Designing a Minibinder Against Dihydrofolate Reductase

An arginine in a surface loop marks the site considered here on dihydrofolate reductase from Flammeovirgaceae. Nearby lie a helix that carries another arginine and a lysine, and a second helix that presents polar and hydrophobic side chains together. The binder is a small protein of 63 residues. All structures and binding outcomes described here are predictions, untested by experiment.

Target sequence: MVISMIAAVSENNIIGQDNKLVWNLPTDTQYYKDTVRNKTIIMGRKTAESPDMFFSKKRNILITRKENYQKENFEVTSGLEEALKLTDDNEEVIITGGGQIYKMGMEVADRLYITRVHTEIEGDTSFPMIDPKIWKVTSERKLEANEKNEYSFSFLIYERI

Starting binder sequence: PPRLENLSPEDQATLRRQARAWAAGEPYSFTVAIEIAPKYYDAPDFEDVSDRDMDDAFRAFAQ

Folding the sequences together gives this model.
């Protein structure tokens, strides 16, 4: 099993504000969809409740501490360990957020799909520090801002050393 | 407001170990700490405990 995380992150490590994205990057949105479409994905309750939630065709697993919580099209679990036990040893599972779930996942993840958005922005939710002693960049592709994508950004793939 | 009475002695000891490691700049487990923090803050979920709340809890338990 490969445990991955996927996030779009500003230069100052912001991933959102008020449970919403703080930019509009259609090219990154499509990259996200293509990456997760056929994977088991794991997320926190607030991410699952987002109006912009994109469902995987495989499995959608939700982590919450709320008792008796149910949500259509999700398998509900009480924590990351329980969520990971539902996955097959031969698959890639992708953690899709939010901030506290990424922090839990950083302890066990093998791969990071990071879209580094080349701006600094104010927000209330951050991505955990990517320690360069633990993580190395294995792929990088920079895209310039254009009429559709508000900022320039880089698609990065990190692998645990 | 935090509620120490919501935590068992075992949970208090666990959070204190993580908080002291955090304060010392030593390895600690965020997962272990965040599993306890919603009870301490009487919060319904992980994401209802903010980054500031976690920092406050670590400072309080590192004493």
């Amino acid at each position: 099993m490969v445990i991955s995380m996927i996030a779009a992150v500003s230069e100052n490590n912001i991933i959102g504000q008020d449970n919403k994205l703080v930019w509009n990057l259609p090219t990154d949105t499509q990259y996200y969809k293509d990456t997760v479409r056929n994977k088991t994905i794991i997320m926190g309750r607030k991410t699952a409740e987002s109006p912009d939630m994109f469902f995987s065709k495989k499995r959608n697993i939700l982590i919450t501490r709320k008792e008796n919580y149910q949500k259509e099209n999700f398998e509900v679990t009480s924590g990351l360990e329980e969520a990971l036990k539902l996955t097959d040893d031969n698959e890639e599972v992708i953690i899709t957020g939010g901030g506290q779930i990424y922090k839990m996942g950083m302890e066990v993840a093998d791969r990071l799909y990071i879209t580094r958005v080349h701006t600094e922005i104010e927000g209330d939710t951050s991505f955990p520090m990517i320690d360069p002693k633990i993580w190395k960049v294995t792929s990088e592709r920079k895209l310039e801002a254009n009429e559709k994508n508000e900022y320039s950004f880089s698609f990065l793939i990190y692998e645990r050393i | 407001p935090p509620r120490l009475e919501n935590l068992s002695p075992e949970d208090q000891a666990t959070l204190r170990r993580q908080a002291r490691a955090w304060a010392a700049g030593e390895p600690y487990s965020f997962t272990v700490a965040i599993e306890i923090a919603p009870k301490y803050y009487d919060a319904p979920d992980f994401e209802d405990v903010s980054d500031r709340d976690m920092d406050d809890a670590f400072r309080a338990f590192a004493q």

In the starting model, the binder's second helix lies against the target's Lys103, Met104 and Glu107. The acidic loop that follows runs past the target's Arg65, Arg45 and Lys46, and the third helix reaches its Gln100, Lys103 and Ser126. Each variant carries one mutation in the binder and is compared with the baseline, the best design up to that point.

The first variant, Ala60Arg, replaces an alanine in the third helix that has no lasting contact with the target. It scores level with the baseline and is set aside. The arginine finds no partner either, probably because the position is too far from the interface.

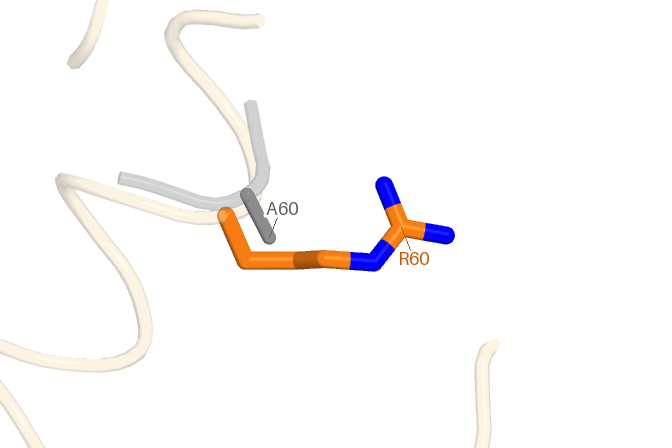
Ala60Arg, with the old side chain in gray and the new one in orange; target residues, blue in the close-ups, are too distant to appear here. Only one of the repeated predictions is pictured each time, with dashes for its possible hydrogen bonds; the text counts only contacts that most of the models share.

Glu47Asp shortens an acidic side chain in the binder's loop. The glutamate rests against the target's Gly44 and Lys46 and hydrogen-bonds to the backbone of Arg45 and Lys46. The result is a large predicted gain, and this variant becomes the baseline. Aspartate still touches Lys46, but now meets Gly98 and Gln100 and hydrogen-bonds to the backbone of Gly99 and Gln100. These residues begin a target helix, where free backbone amides typically welcome a carboxylate. The binder's Pro38 and Ala43 also reach Arg65, and its Phe46 reaches Met104, so the gain may reflect a wider resettling of this particular design.

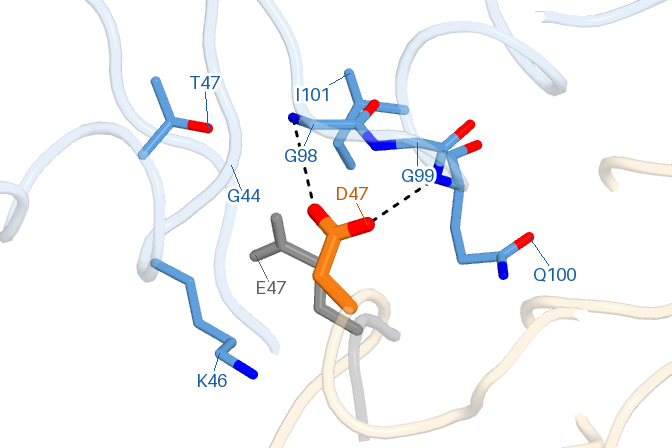
Glu47Asp beside the target's Gly44, Lys46, Gly98, Gly99 and Gln100.

Phe46Leu alters the neighboring loop residue, whose ring lies against the target's Ile63, Thr64, Arg65, Ile101 and Met104. The modelled interaction gets weaker, so phenylalanine stays. Leucine keeps only Arg65 and Met104, and the binder's Pro38 and Ala43 lose hold of Arg65. Its branched shape seems to fit this largely hydrophobic patch less well, though it is unclear which lost contact matters.

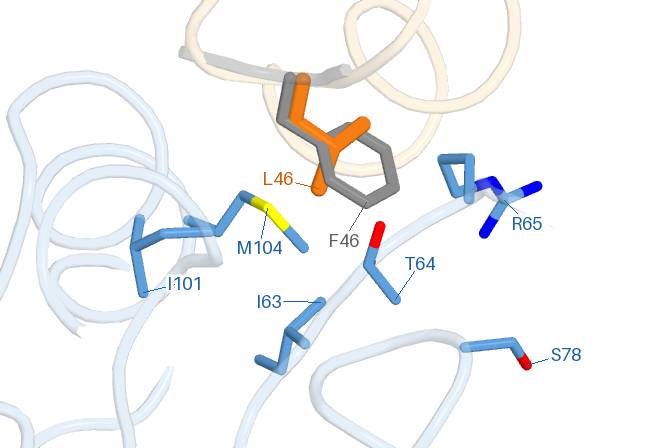
Phe46Leu among the target's Ile63, Thr64, Arg65, Ile101 and Met104.

In the second helix, Pro38Met replaces a proline that leans on the target's Arg65. This variant is predicted to bind more tightly and is carried forward. Methionine touches the same arginine. Elsewhere in the binder, Glu35 gains a salt bridge to Arg65, Thr31 meets Met104 and Asp47 makes a backbone hydrogen bond to Lys46, while Ala43 loses its bond to Arg65. A longer, flexible residue that suits a helix better than proline may help this segment settle.

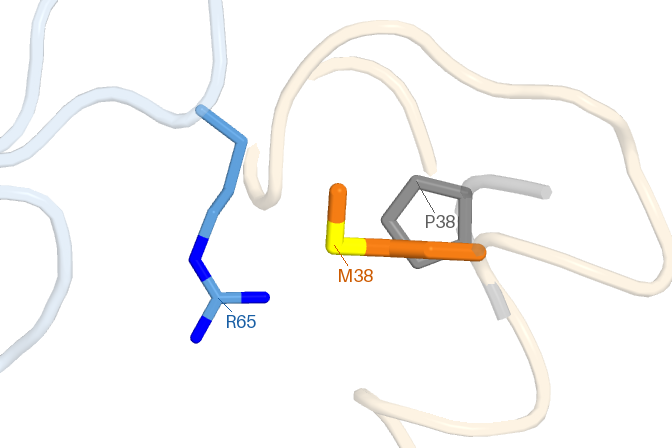
Pro38Met next to the target's Arg65.

Asp47Glu restores the original glutamate, now alongside Met38. The aspartate it replaces touches the target's Gln100 and forms hydrogen bonds involving Gln100 and Lys46. The variant scores about the same as the baseline, and aspartate is retained. Glutamate returns to its former contacts with Gly44, Arg45 and Lys46, and the binder's Phe46 slips off Ile101. The contacts do not explain why reversing a large gain costs so little, but the advantage of the shorter acid appears to depend on the rest of the binder.

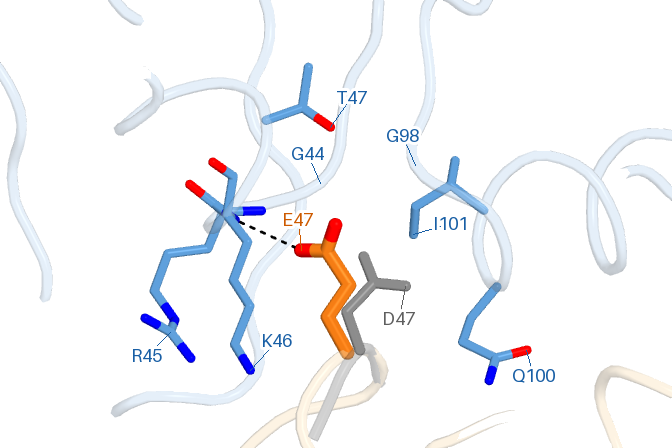
Asp47Glu near the target's Gly44, Arg45, Lys46 and Gln100.

Asp47Arg reverses the charge of that same aspartate between the target's Lys46 and Gln100. A large predicted loss follows, and the mutation is dropped. The arginine presses against the target's Arg45 and Lys46, the binder's Asp48 loses its salt bridge to Lys46, and Phe46 leaves Ile101. Repulsion between positive charges is the likely cause, which agrees with both acids faring much better here.

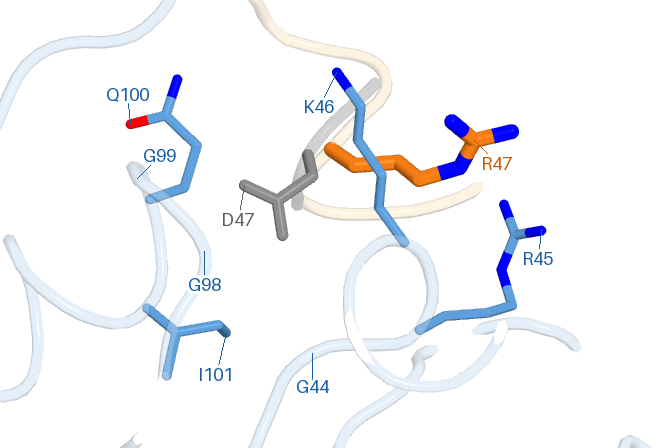
Asp47Arg near the target's Arg45, Lys46 and Gln100.

Asp51Ala removes a carboxylate from the third helix, where it forms a salt bridge with the target's Lys103 and hydrogen bonds with Gln100 and Ser126. The change is predicted to diminish binding and is not kept. Alanine only grazes Gln100. A methyl group cannot replace any of those polar interactions, which probably accounts for the loss.

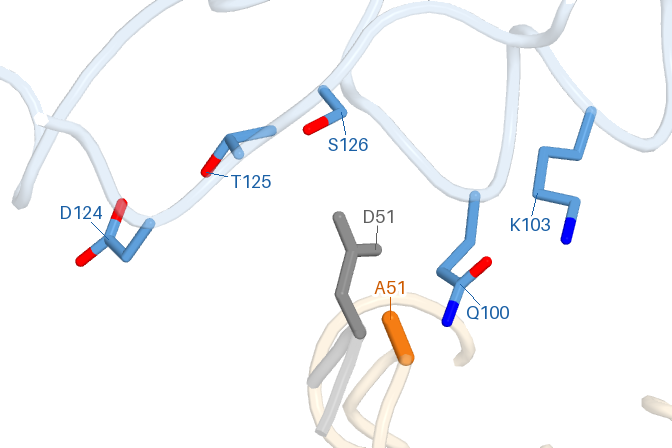
Asp51Ala facing the target's Gln100, Lys103 and Ser126.

Glu35Ala also removes an acid, the one in the second helix that pairs with the target's Arg65. Predicted binding holds steady, and the baseline stands. Alanine makes no persistent contact, so the salt bridge seems dispensable and is unlikely to explain the benefit of Pro38Met alone. Ion pairs exposed to water often contribute little.

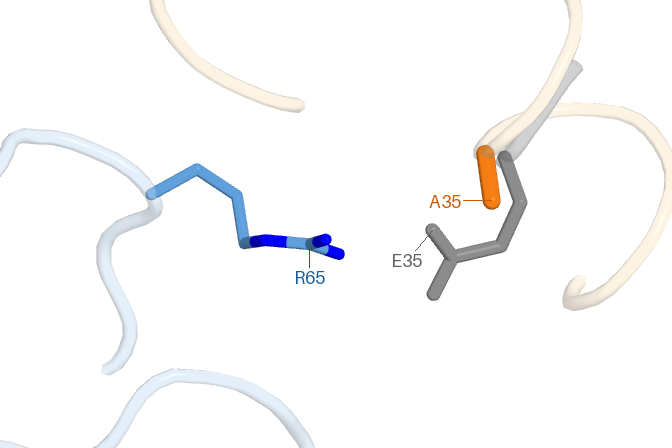
Glu35Ala with the target's Arg65.

Ile34Val trims a side chain in the second helix that sits on the target's Gln100 and Met104. There is no clear predicted gain or loss, and isoleucine remains. Valine gives up Gln100 but still reaches Met104, suggesting that a smaller hydrophobic group is enough.

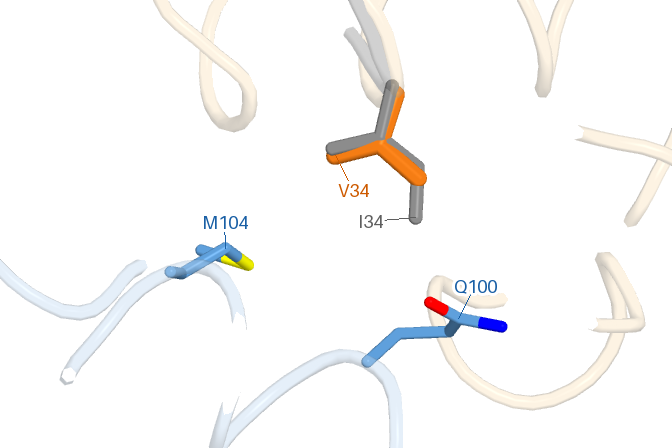
Ile34Val beside the target's Gln100 and Met104.

Phe46Tyr adds a hydroxyl to the ring that now touches the target's Ile63, Arg65, Ile101 and Met104. It scores on a par with the baseline and is not adopted. Tyrosine preserves that packing and adds hydrogen bonds to Arg65 and the backbone of Ser78. These may merely repay the cost of taking the hydroxyl out of water.

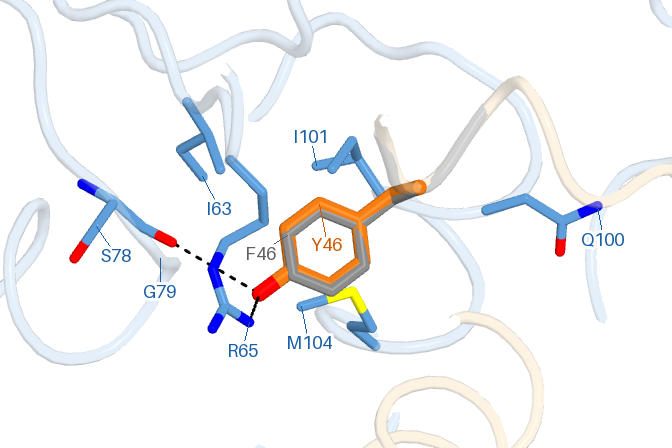
Phe46Tyr among the target's Ile63, Arg65, Ser78, Ile101 and Met104.

Pro44Ile changes a loop proline that only brushes the target's Arg65 and Lys66. The variant scores above the baseline and replaces it. Isoleucine settles against Lys66. Although lysine ends in a charge, its stem is hydrocarbon, and covering that stem plausibly supplies the gain. Removing proline may also relax the loop.

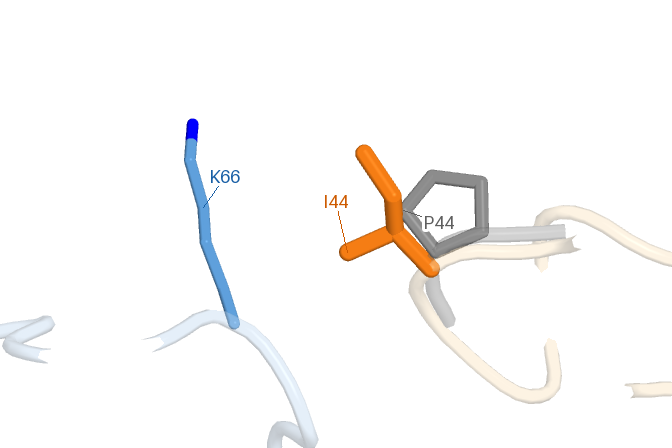
Pro44Ile next to the target's Lys66.

Phe30Trp enlarges a ring in the second helix. The phenylalanine contacts the target's Gln100, Lys103 and Met104, and its backbone hydrogen-bonds to Glu107. The modelled interaction is essentially unchanged, so Phe30 stays. Tryptophan gains a hydrogen bond to Gln100 and loses Met104 while keeping the other contacts, perhaps an even trade.

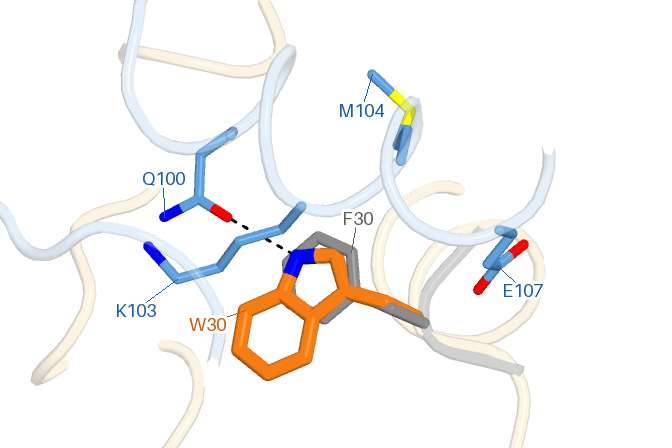
Phe30Trp with the target's Gln100, Lys103, Met104 and Glu107.

Asp51Gly deletes the side chain that links the third helix to the target's Gln100, Lys103 and Ser126. This variant is predicted to bind more weakly and is discarded. Glycine makes only fleeting contact with Gln100 and Lys103. The binder's Ser50 picks up a backbone hydrogen bond to Gln100, while Phe30 loses touch with it. As with alanine, the missing carboxylate is the simplest explanation.

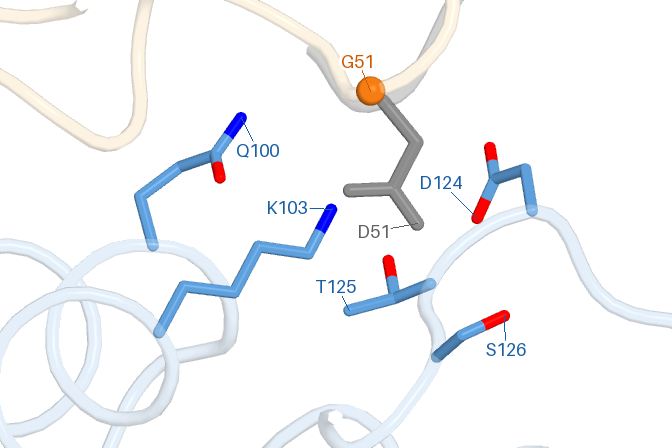
Asp51Gly facing the target's Gln100, Lys103 and Ser126.

Ser29Gly lies just before the second helix. The serine hydrogen-bonds to the target's Glu107 in the starting model but scarcely reaches it in the current baseline. The prediction shows no real change, and serine is left in place. Glycine is equally marginal to Glu107, and the binder's Phe30 parts from Gln100. The hydroxyl appears to contribute little.

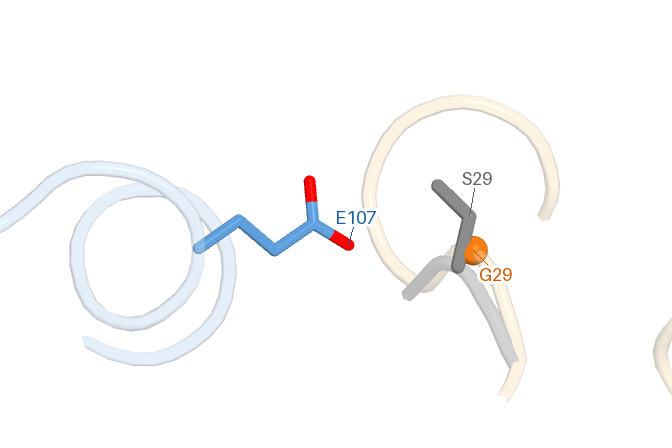
Ser29Gly near the target's Glu107.

Met38Arg puts a positive charge where methionine rests on the target's Arg65. The two designs score alike, and methionine is kept. The new arginine still lies against Arg65 despite their like charges. The binder's Asp47 gains a hydrogen bond to the backbone of Gly98, while Phe30 loses Gln100 and Thr31 loses Met104. A long, helix-compatible side chain may be sufficient here, with water softening the repulsion.

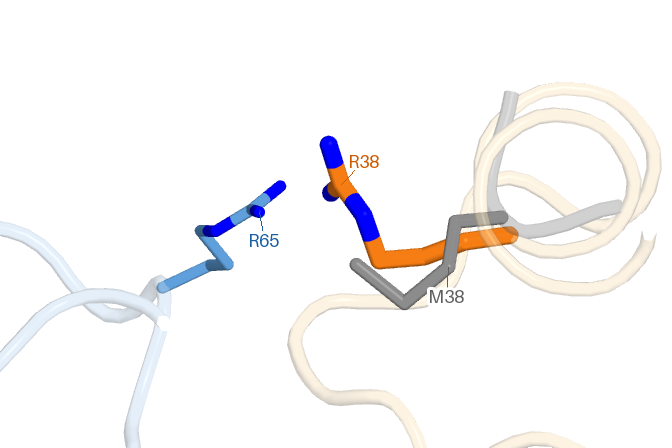
Met38Arg next to the target's Arg65.

Phe46Arg introduces the same charge in place of the ring that spans the target's Ile63, Arg65, Ile101 and Met104. It scores below the baseline and goes no further. Arginine retains Ile101 and Met104 and hydrogen-bonds to the backbone of Ser78, but loses Ile63 and brings its charge close to Arg65. In these more hydrophobic surroundings, the charge is probably harder to accommodate than at position 38.

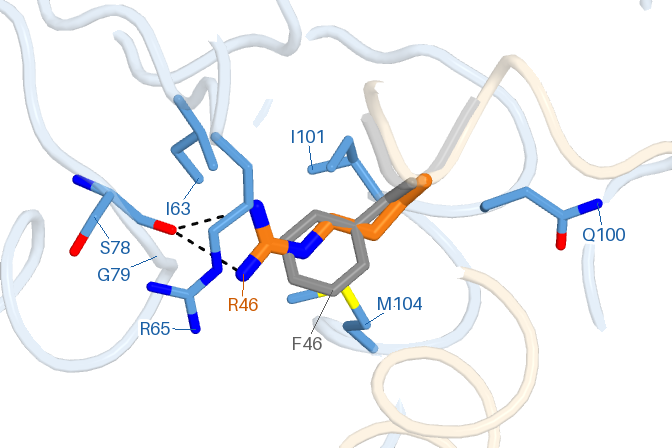
Phe46Arg among the target's Ile63, Arg65, Ser78, Ile101 and Met104.

Phe46Pro exchanges that ring, with its contacts from the target's Ile63 across to Met104, for a compact cyclic residue. Predicted binding stays much the same, and the baseline is unchanged. Proline touches only Ile101 and Met104. The binder's Asp47 gains a bond to the backbone of Gly98, and Ile34 loses Gln100. An aromatic ring therefore seems unnecessary. Proline may compensate by stiffening the loop, but the contacts alone do not explain why it is tolerated when leucine, in an earlier baseline, is not.

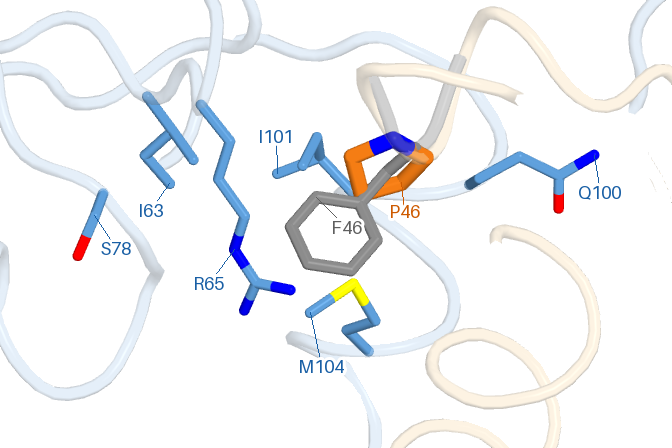
Phe46Pro with the target's Ile63, Arg65, Ile101 and Met104.

Ile34Arg places a long, charged side chain where isoleucine covers the target's Gln100 and Met104. The modelled interaction gets much weaker, and isoleucine is retained. Arginine touches and hydrogen-bonds to Gln100 but abandons Met104. The binder's Phe30, Phe46 and Asp47 lose contact with Gln100, Ile101 and Gly98 respectively, although Asp47 now brushes against Lys46. Since valine keeps Met104 and is tolerated, the likely problem is a bulky charge disrupting a hydrophobic cluster.

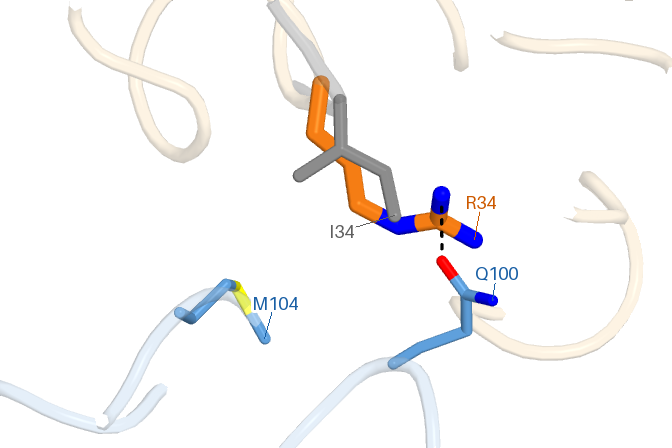
Ile34Arg beside the target's Gln100 and Met104.

Ser50His enlarges a loop residue that makes only glancing contact with the target's Gln100. It scores even with the baseline and is not taken up. Histidine merely skims Lys46 and Gln100, so this position probably lies at the margin of the interface.

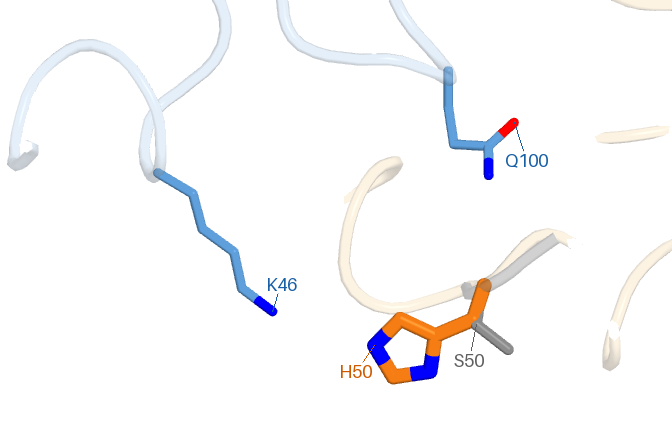
Ser50His near the target's Lys46 and Gln100.

The best design overall combines Glu47Asp, Pro38Met and Pro44Ile. It scores far above the starting binder, and its interface is predicted with confidence.

Final binder sequence: PPRLENLSPEDQATLRRQARAWAAGEPYSFTVAIEIAMKYYDAIDFDDVSDRDMDDAFRAFAQ

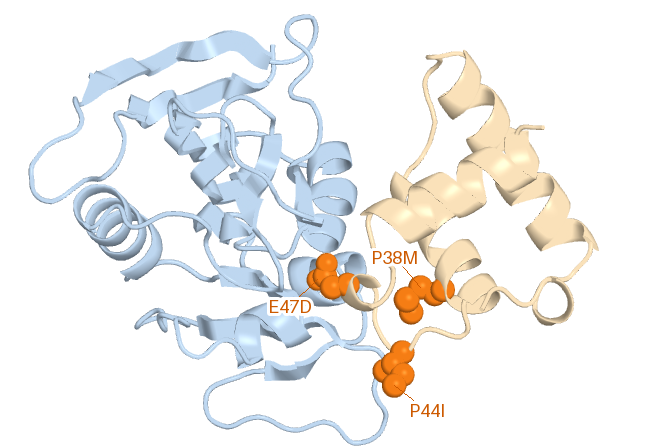
The final complex, with the target in pale blue, the binder in pale orange and the side chains that differ from the start as orange spheres.

Against this target, the predictions favor an acidic loop supported by hydrophobic packing. Binder position 47 calls for an acid near the target's Lys46, with aspartate far ahead in one setting and level with glutamate in another. Position 51 favors aspartate to engage Gln100, Lys103 and Ser126. The binder's Asp45 and Asp48 form salt bridges with Arg45, Asp48 also with Lys46, and Thr31 hydrogen-bonds to Glu107, although no variant tests these three residues.

For packing, the predictions favor isoleucine or valine at binder position 34 against Met104, and phenylalanine, tyrosine or proline at 46 against Ile101 and Met104. Either phenylalanine or tryptophan serves at 30. Isoleucine at 44, against Lys66, and a long side chain such as methionine at 38, against Arg65, are preferred to the original prolines. Positions 29, 35, 50 and 60 accept the substitutions tried. The changes to avoid are arginine at 34 or 47 above all, followed by arginine or leucine at 46 and loss of the carboxylate at 51.